Design review of a nanobody against a DUF4303 domain-containing protein

The starting design was a 123-residue nanobody modelled against a DUF4303 domain-containing protein from Bacteroidota, possibly just one domain of it. All structures, and every verdict on whether binding rose, fell or stayed level, came from computation rather than measurement. Numbering runs sequentially along each chain and follows no antibody scheme.

Target sequence: MDYDSFAKECIVKLTALQKQLSDEFDLNGYANWFYNQATGLLTFSTGEIELNFRFFEVGSFSHKSGTWMWSWHNENTLGNAKETTTQVKDFGTVHNFAKLTEGCFSSDEFEAWEFTAIAAKLTNAIGGYRPVNDEGLKIFLVITEFVDNETAKSIKDKYIECGDHEYRRVAFVCQHLNFTTRVGFEESFETYEGMELSDEDDFQAWCNECEVVRVAEDGWNDNAMEFAKIRVVCEGCYFKMKTLNLESE

Starting nanobody: QVQLVESGGGLAKPGGSLRLSCVATGTISNFHVRGWYRQAPGKDRELVAEIRRSGTTKYADSVKGRFTISRDDAKNAVYLQMSDLKSEDTAVYYCNIRDLKFVFFDLELSDYWGQGTRVTVSS

Predicted structure:
């Protein structure tokens, strides 16, 4: 299989997929769009009706250095994009396609579209999106699947903006956890900053006094919950509290 | 609407030189590749050289070291300097632009071609 022929076929396929996607969902009728890396959702909206899609970042092109960087190579890439684009690297390894296995190299914007089209083909994406400008980088995205509004709401509800941090995943803490005094930090499971959670898991923590009550009540019954008065914070605040309570002086 | 106008073809002796020019009119996106193709009588059209917006070039094996593609963005032009011409270089040479752009949410790939300019290398 010749690389140049493969790349060309992938671009042609992507243009067909894009038209199919746009026609199927009447995307040209939506004036507003929202792209959110934290939720992994791309939203098209009329103000009353919205459509939501999953997407991932294929890679980025730097205008300053004239270089392409694959998401699987970028240390700052969120986990799903890194894992998903590893499929492209694996394919490149099998076929000796050097441009798919080299993480960062001199390139151009048309070649960035060739890479995007190849990623769309190999991951069975349903379309591409307009490249996003971010601090001198042009970020290339593919759209993987439609997400119904109920599922999209569930995903979006897992994120909060707390005033001190941009959008972060929600976390649940007892009323006694705070930013100034050490009160203990008991968790449902071991956590670390930046870890990725499944949809079924939540960051949950409580102080030592709440743990004494929980054990005495044999779990989180009405009495234990009334004592704890669980509140919502963002992931950033959660780990700030954790760090405070686990520091040695 | 993009239009391409080629010039610089003609008759050359073996070992001679010619310079082909192609000037584009109309709007071309930032996602494009410019190139030269040729078609000899009875043969399929083949790539000769291409140049990307970055300046990166690619050449057919048969012309490496003899032909040089270049671009002048201010004049919206691409050039093919042909040196050490051989009889097998005799063909109609076509300027090409592959242009990829969004029209709202639709992604379009356009191929633009010139009318061609004849190069004859007589032995």
């Amino acid at each position: 299989m010749d690389y140049d022929s493969f790349a060309k076929e992938c671009i042609v396929k992507l243009t067909a997929l894009q038209k199919q996607l746009s026609d199927e969902f009447d995307l040209n009728g939506y004036a507003n769009w929202f792209y959110n890396q934290a939720t992994g959702l791309l939203t098209f909206s009329t103000g009353e009706i919205e459509l939501n899609f999953r997407f991932f970042e294929v890679g980025s092109f730097s205008h300053k250095s004239g270089t392409w960087m694959w998401s699987w190579h970028n240390e700052n890439t969120l986990g799903n994009a890194k894992e998903t684009t590893t499929q492209v690297k694996d394919f490149g390894t099998v076929h000796n396609f050097a441009k798919l296995t080299e993480g960062c190299f001199s390139s151009d914007e048309f070649e960035a579209w060739e890479f995007t089209a190849i990623a769309a083909k190999l991951t069975n994406a349903i379309g591409g999106y307009r490249p996003v400008n971010d601090e001198g980088l042009k970020i290339f995205l593919v759209i993987t699947e439609f997400v119904d509004n109920e599922t999209a709401k569930s995903i979006k509800d897992k994120y909060i903006e707390c005033g001190d941090h941009e959008y972060r995943r929600v976390a649940f803490v007892c009323q006694h956890l705070n930013f100034t005094t050490r009160v203990g930090f008991e968790e449902s499971f071991e956590t670390y900053e930046g870890m990725e959670l499944s949809d079924e898991d939540d960051f949950q923590a409580w102080c030592n006094e709440c743990e004494v009550v929980r054990v005495a009540e044999d779990g989180w019954n009405d009495n234990a919950m009334e004592f704890a008065k669980i509140r919502v914070v963002c992931e950033g605040c959660y780990f700030k509290m954790k760090t405070l309570n686990l520091e040695s002086e | 609407q993009v239009q391409l106008v080629e010039s610089g073809g003609g008759l050359a002796k073996p070992g001679g030189s010619l310079r082909l020019s192609c000037v584009a009119t109309g709007t071309i996106s930032n996602f494009h590749v410019r190139g030269w193709y040729r078609q000899a009588p009875g043969k399929d059209r083949e790539l000769v050289a291409e140049i990307r917006r970055s300046g990166t070039t690619k050449y057919a094996d048969s012309v490496k070291g003899r032909f040089t593609i270049s671009r002048d963005d201010a004049k919206n032009a691409v050039y093919l300097q042909m040196s050490d011409l051989k009889s097998e270089d005799t063909a109609v040479y076509y300027c090409n632009i592959r242009d990829l752009k969004f029209v709202f949410f639709d992604l379009e790939l356009s191929d633009y071609w010139g009318q061609g300019t004849r190069v004859t290398v007589s032995s």

In the starting model, the binder's CDR3 lay across a largely helical face of the target. Leu100 and Leu107 packed against nonpolar groups around target Trp113, while Phe105 reached toward target Leu27, Phe44 and Tyr129. CDR1 rested on target Glu109, Phe110 and Trp113. From CDR2, Arg52, Arg53 and Lys58 formed salt bridges with acidic target residues. Each mutant was made from, and compared with, the best design up to that point, called the working design.

Mutant 1. The replacement was Asp106 to Tyr in CDR3, where the aspartate had hydrogen-bonded to target Ser22. It rendered the binder less sticky toward the target in the prediction. The mutant could not be placed reliably, so its contacts were unknown. A bulky ring may have fitted poorly where a short polar group had been. The starting design was retained.

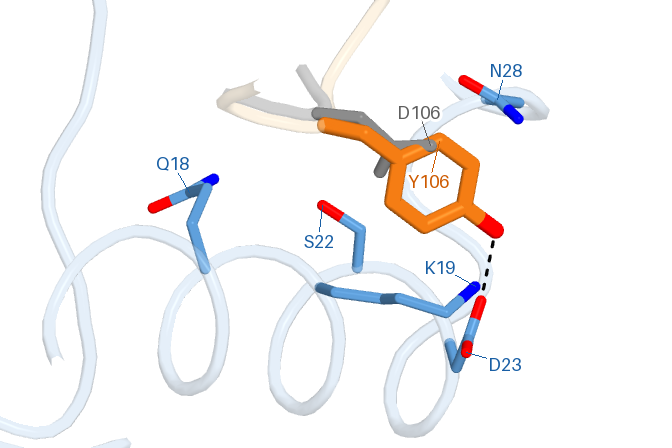
Asp106 to Tyr near target Gln18, Lys19, Ser22, Asp23 and Asn28, with the old side chain gray, the new one orange and target residues blue. Dashes in these pictures mark polar contacts in a single prediction; a bond that most other predictions lack is treated as absent in the text.

Mutant 2. Arg53 to Ser changed a CDR2 residue that had formed a salt bridge with target Glu109. The predicted change in binding was a large increase. Ser53 only grazed target Asp108, but elsewhere binder Arg98 paired with target Glu114 and binder Phe105 reached target Ile143. Against that, Phe31 left target Trp113, Phe104 lost its backbone hydrogen bond to target Arg130, and Arg52 came near the like-charged target Lys99. Removing the long arginine may have let the binder settle more favorably, outweighing the lost ion pair. This became the working design.

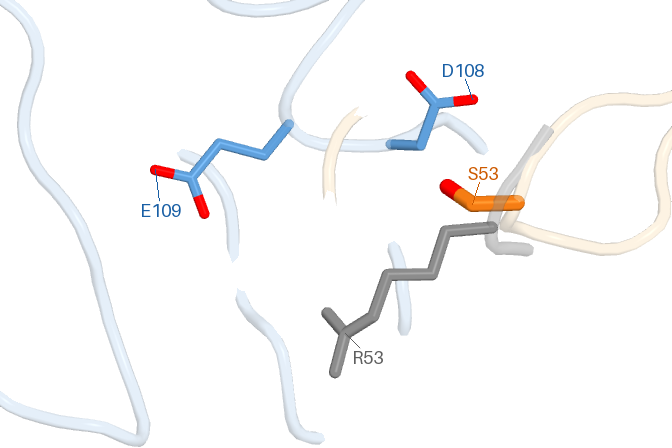
Arg53 to Ser beside target Asp108 and Glu109.

Mutant 3. Asp111 to Ser altered a CDR3 residue that had only brushed target Lys8. With it in place, the binder was expected to bind much worse. Ser111 had no lasting target contact, and the bridge from binder Arg98 to target Glu114 disappeared, although Phe105 gained a backbone hydrogen bond to target Asn28. The aspartate may have supplied a useful negative charge near Lys8 or helped organize the loop. Asp111 was kept.

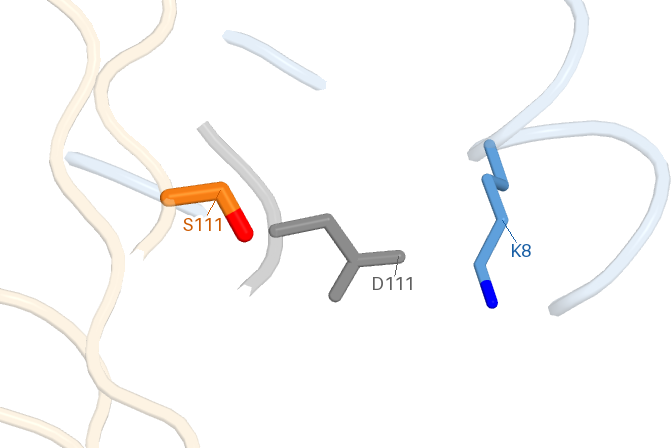
Asp111 to Ser near target Lys8.

Mutant 4. Phe105 to Leu replaced the CDR3 ring that packed among target Gln18, Leu21, Ser22, Leu27, Phe44, Tyr129 and Ile143. Predicted binding worsened sharply. Leu105 preserved the backbone hydrogen bond to Gln18 but packed only against Leu27 and Tyr129. Binder Phe31 also left target Phe110, and Arg98 lost its salt bridge. Leucine was probably too small to fill this mostly hydrophobic pocket. The working design was unchanged.

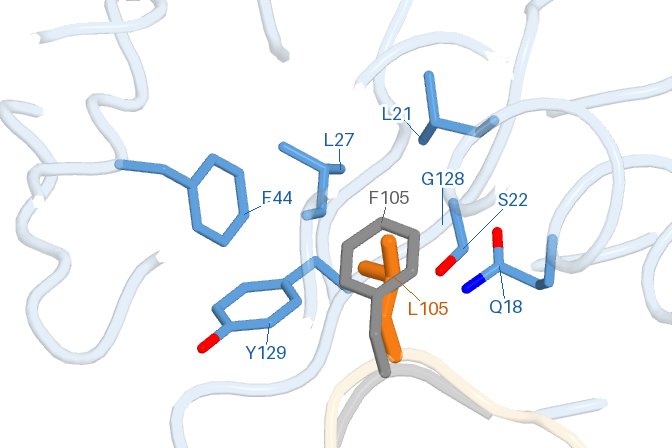
Phe105 to Leu among target Gln18, Leu21, Ser22, Leu27, Phe44 and Tyr129.

Mutant 5. Leu100 to Phe and Leu107 to Met were made together in CDR3. Leu100 had packed against target Ile11, Phe110 and Trp113, and Leu107 against target Leu14, Thr15, Gln18 and Trp113. Applied to the working design, the pair strongly disfavored binding in the calculation. No dependable binding mode emerged. Both new residues were hydrophobic, which suggested that shape mattered here, though neither could be blamed individually. Both leucines stayed.

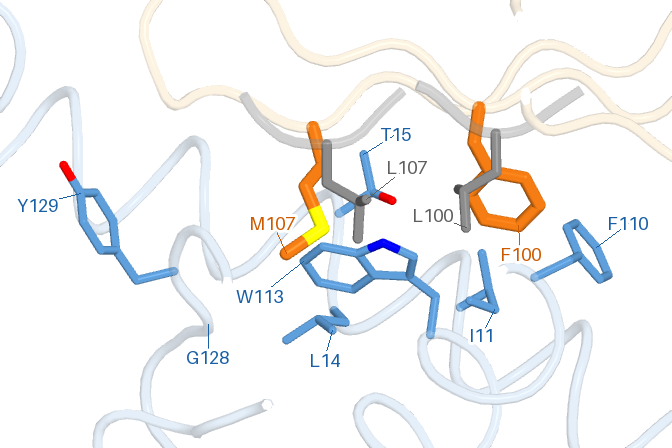
Leu100 to Phe and Leu107 to Met near target Ile11, Leu14, Thr15, Phe110 and Trp113.

Mutant 6. Asp99 to Ser changed a CDR3 residue in marginal contact with target Phe110. The modelled binder became less sticky toward the target. Ser99 touched Phe110 just as lightly, but binder Arg52 and Arg98 both lost their salt bridges to target Glu114. The aspartate may have acted indirectly, holding the loop or those arginines in position. The replacement was dropped.

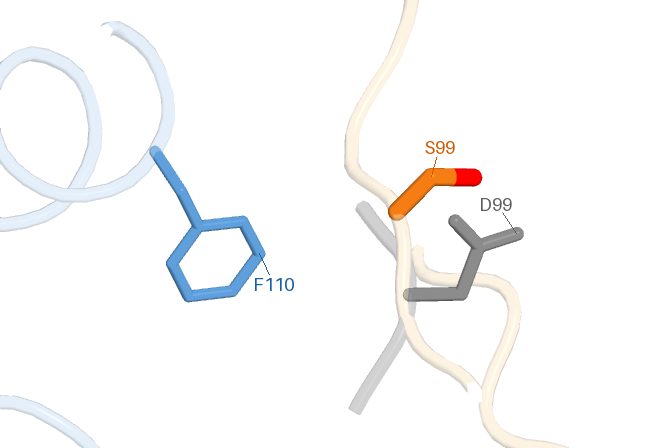
Asp99 to Ser beside target Phe110.

Mutant 7. Arg52 to Ile in CDR2 was combined with Leu107 to Ile in CDR3. Arg52 had bridged to target Asp108 and Glu114 while lying near target Lys99, and Leu107 had packed against target Leu14, Thr15, Gln18 and Trp113. The computed effect on binding was a large decrease, and the model gave no trustworthy placement. Removing a positive charge from an acidic patch could have been responsible, as could isoleucine's branching close to the backbone at position 107. Neither replacement was carried forward.

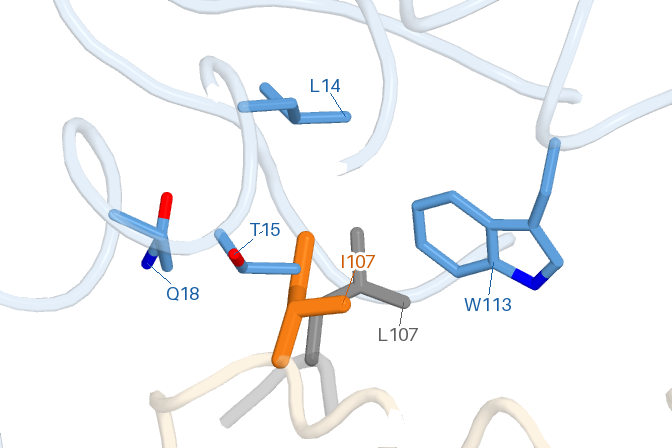
Leu107 to Ile against target Leu14, Thr15, Gln18 and Trp113.

Mutant 8. Phe31 to Ile in CDR1 was paired with Phe104 to Gly in CDR3. Phe31 had packed against target Glu109 and Phe110, whereas Phe104 had scarcely reached target Tyr129. With both in place, the binder was predicted to bind better. Ile31 kept the old contacts and added target Trp113. Backbone hydrogen bonds formed from Gly104 to target Arg130 and from Phe105 to target Asn28, and binder Arg52 moved clear of target Lys99. Glycine may have let the loop bend closer, or isoleucine may have fitted better, and their shares could not be separated. Both entered the working design.

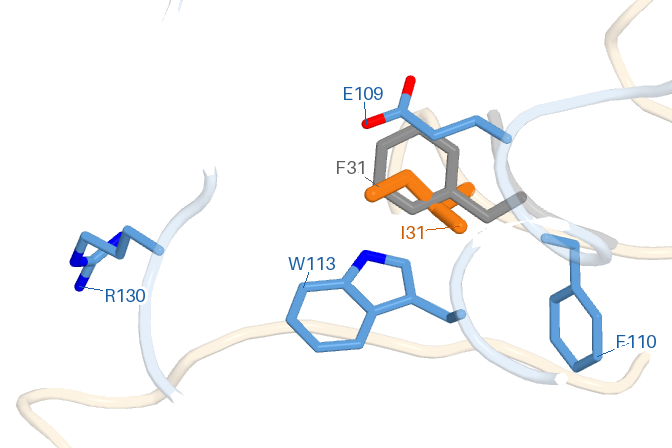
Phe31 to Ile near target Glu109, Phe110, Trp113 and Arg130.

Mutant 9. Glu108 to Asp shortened a CDR3 side chain that had lightly touched target Thr15. Predicted binding held at about the same level. Asp108 made no persistent target contact, suggesting that the original touch had contributed little. The binder kept Glu108.

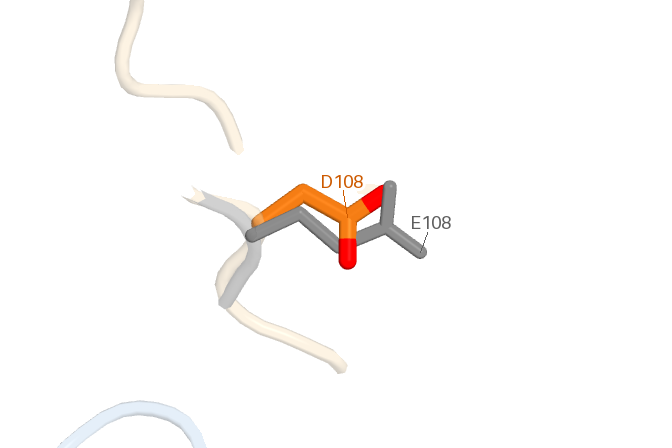
Glu108 to Asp, with no target residue close enough to be drawn.

Mutant 10. Arg98 to Leu and Phe102 to Val were both in CDR3. By this stage Arg98 packed against target Phe110, and Phe102 against target Trp113, Tyr129 and Arg130. Applied to the working design, the pair favored binding in the prediction. Leu98 stayed on Phe110, while Val102 kept only Trp113. A nonpolar residue may have suited the Phe110 ring better than a charged one, but the contacts did not clearly explain the gain or assign it to either replacement. Both were carried forward.

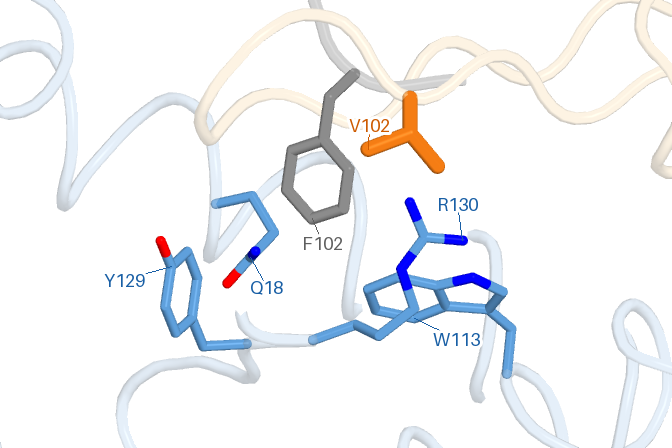
Phe102 to Val near target Gln18, Trp113, Tyr129 and Arg130.

Mutant 11. Ile31 to Asn in CDR1 came with Asp106 to Arg in CDR3. Ile31 had packed against target Glu109 and Phe110, and Asp106 had hydrogen-bonded to target Ser22. The pair left the modelled binder about as sticky as before. Asn31 kept the same partners, while Arg106 packed against target Lys19 and formed a salt bridge with target Asp23. Binder Leu109 lost contact with target Phe110. The new bridge may have offset the losses, and a flexible, charged side chain seemed easier to accommodate at 106 than tyrosine had been. The working design stood.

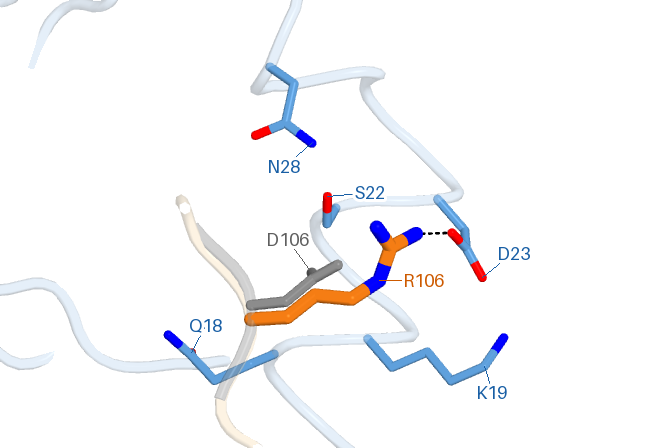
Asp106 to Arg near target Gln18, Lys19, Ser22, Asp23 and Asn28.

Mutant 12. Leu100 to Asn changed the CDR3 residue seated against target Ile11, Phe110 and Trp113. The predicted result was a large decrease in binding, with no reliable placement on the target. Asparagine is close to leucine in size, so the likely cost was putting a polar amide into a hydrophobic patch. Leu100 was retained.

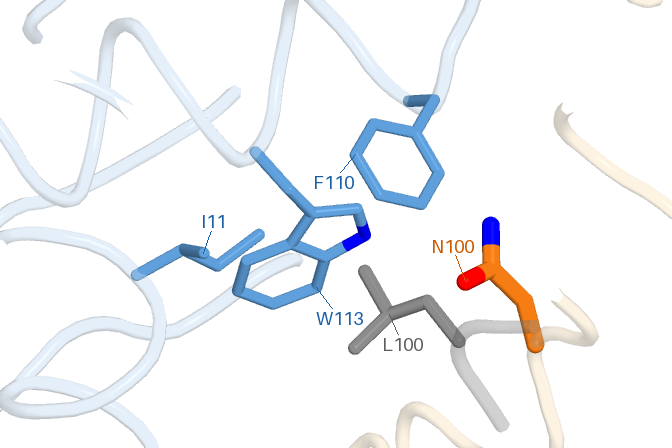
Leu100 to Asn, laid onto the earlier design's pose, beside target Ile11, Phe110 and Trp113.

Mutant 13. Ser53 to Thr and Ser54 to Gly altered neighbors in CDR2. Both serines had skimmed target Asp108, and Ser54 had also skimmed target Ser107. With these replacements, the binder was expected to bind about the same. Neither new residue held a target contact, and binder Arg52 again approached target Lys99. These rim positions apparently needed no specific contact when occupied by small residues. The serines were kept.

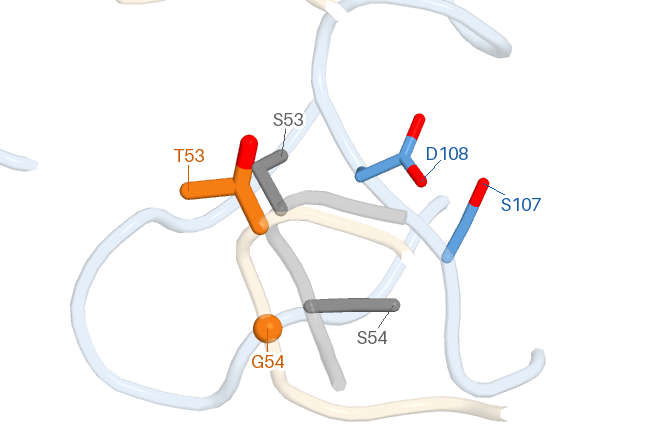
Ser53 to Thr and Ser54 to Gly near target Ser107 and Asp108.

Mutant 14. Leu98 to Tyr and Leu109 to Phe replaced CDR3 residues that had both packed against target Phe110. Computed binding held roughly steady. Both rings stayed on Phe110, and Phe109 also reached target Lys8, Ile11 and Val12. There was evidently room for aromatics, but the contacts did not show why the extra packing brought no gain. The working design did not change.

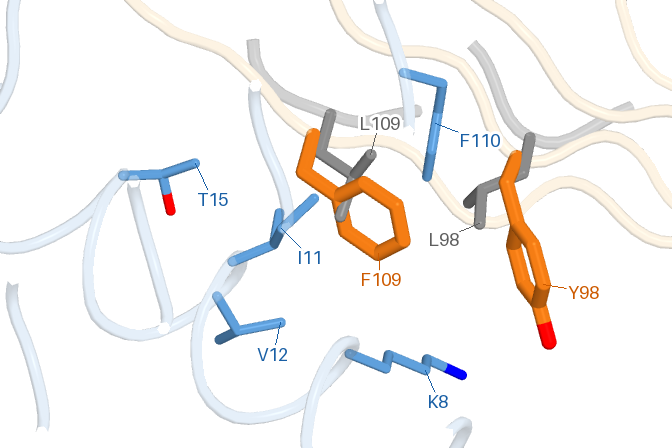
Leu98 to Tyr and Leu109 to Phe near target Lys8, Ile11, Val12, Thr15 and Phe110.

Mutant 15. Leu100 to Ala and Leu107 to Phe were combined in CDR3. Leu100 had contacted target Ile11, Phe110 and Trp113, and Leu107 target Leu14, Thr15, Gln18 and Trp113. Applied to the working design, they were predicted to disfavor binding strongly. Ala100 reached only Phe110, and Phe107 lay against Phe110 and Trp113, away from Leu14, Thr15 and Gln18. The hydrogen bonds from binder Phe105 to target Asn28 and from binder Asp106 to target Ser22 were lost. The ring may have shifted toward the space left by alanine, pulling the loop out of position. The pair was discarded.

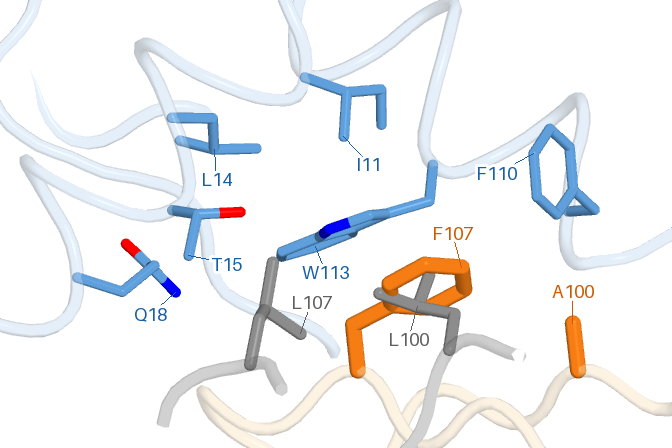
Leu100 to Ala and Leu107 to Phe among target Ile11, Leu14, Thr15, Gln18, Phe110 and Trp113.

The best design overall was mutant 10, carrying Phe31 to Ile, Arg53 to Ser, Arg98 to Leu, Phe102 to Val and Phe104 to Gly. Its interface was modelled with confidence, and its predicted binding was far better than that of the starting design.

Final nanobody: QVQLVESGGGLAKPGGSLRLSCVATGTISNIHVRGWYRQAPGKDRELVAEIRSSGTTKYADSVKGRFTISRDDAKNAVYLQMSDLKSEDTAVYYCNILDLKVVGFDLELSDYWGQGTRVTVSS

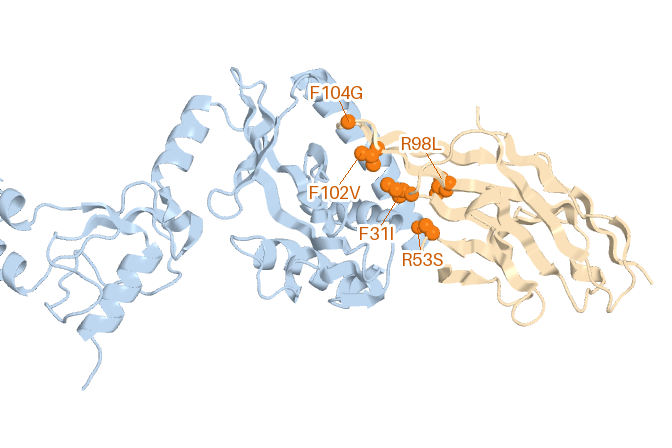
The whole final complex, with the target pale blue, the binder pale orange and side chains that differ from the start shown as orange spheres.

For this target, the predictions favored a closely fitted hydrophobic CDR3. They called for the full phenylalanine ring at binder position 105, in the pocket lined by target Leu21, Leu27, Phe44, Tyr129 and Ile143, with backbone hydrogen bonds to target Gln18 and Asn28. They also favored leucines at 100 and 107 against target Trp113, although 107 was never changed alone. Binder Ile31, Val33, Leu98 and Leu109 completed the packing around target Phe110.

Around that core, the final model paired binder Arg52 with target Asp108, binder Lys58 with target Asp4, and binder Asp111 with target Lys8. The predictions supported keeping Asp99 and Asp111, even though both had looked marginal when replaced, and favored a small residue at 53. Val102 and Gly104 each arrived as part of a favorable pair. The replacements to avoid, on this computed evidence, were a smaller side chain at 105, a polar one at 100, tyrosine at 106, and reshaping the leucines at 100 and 107 together.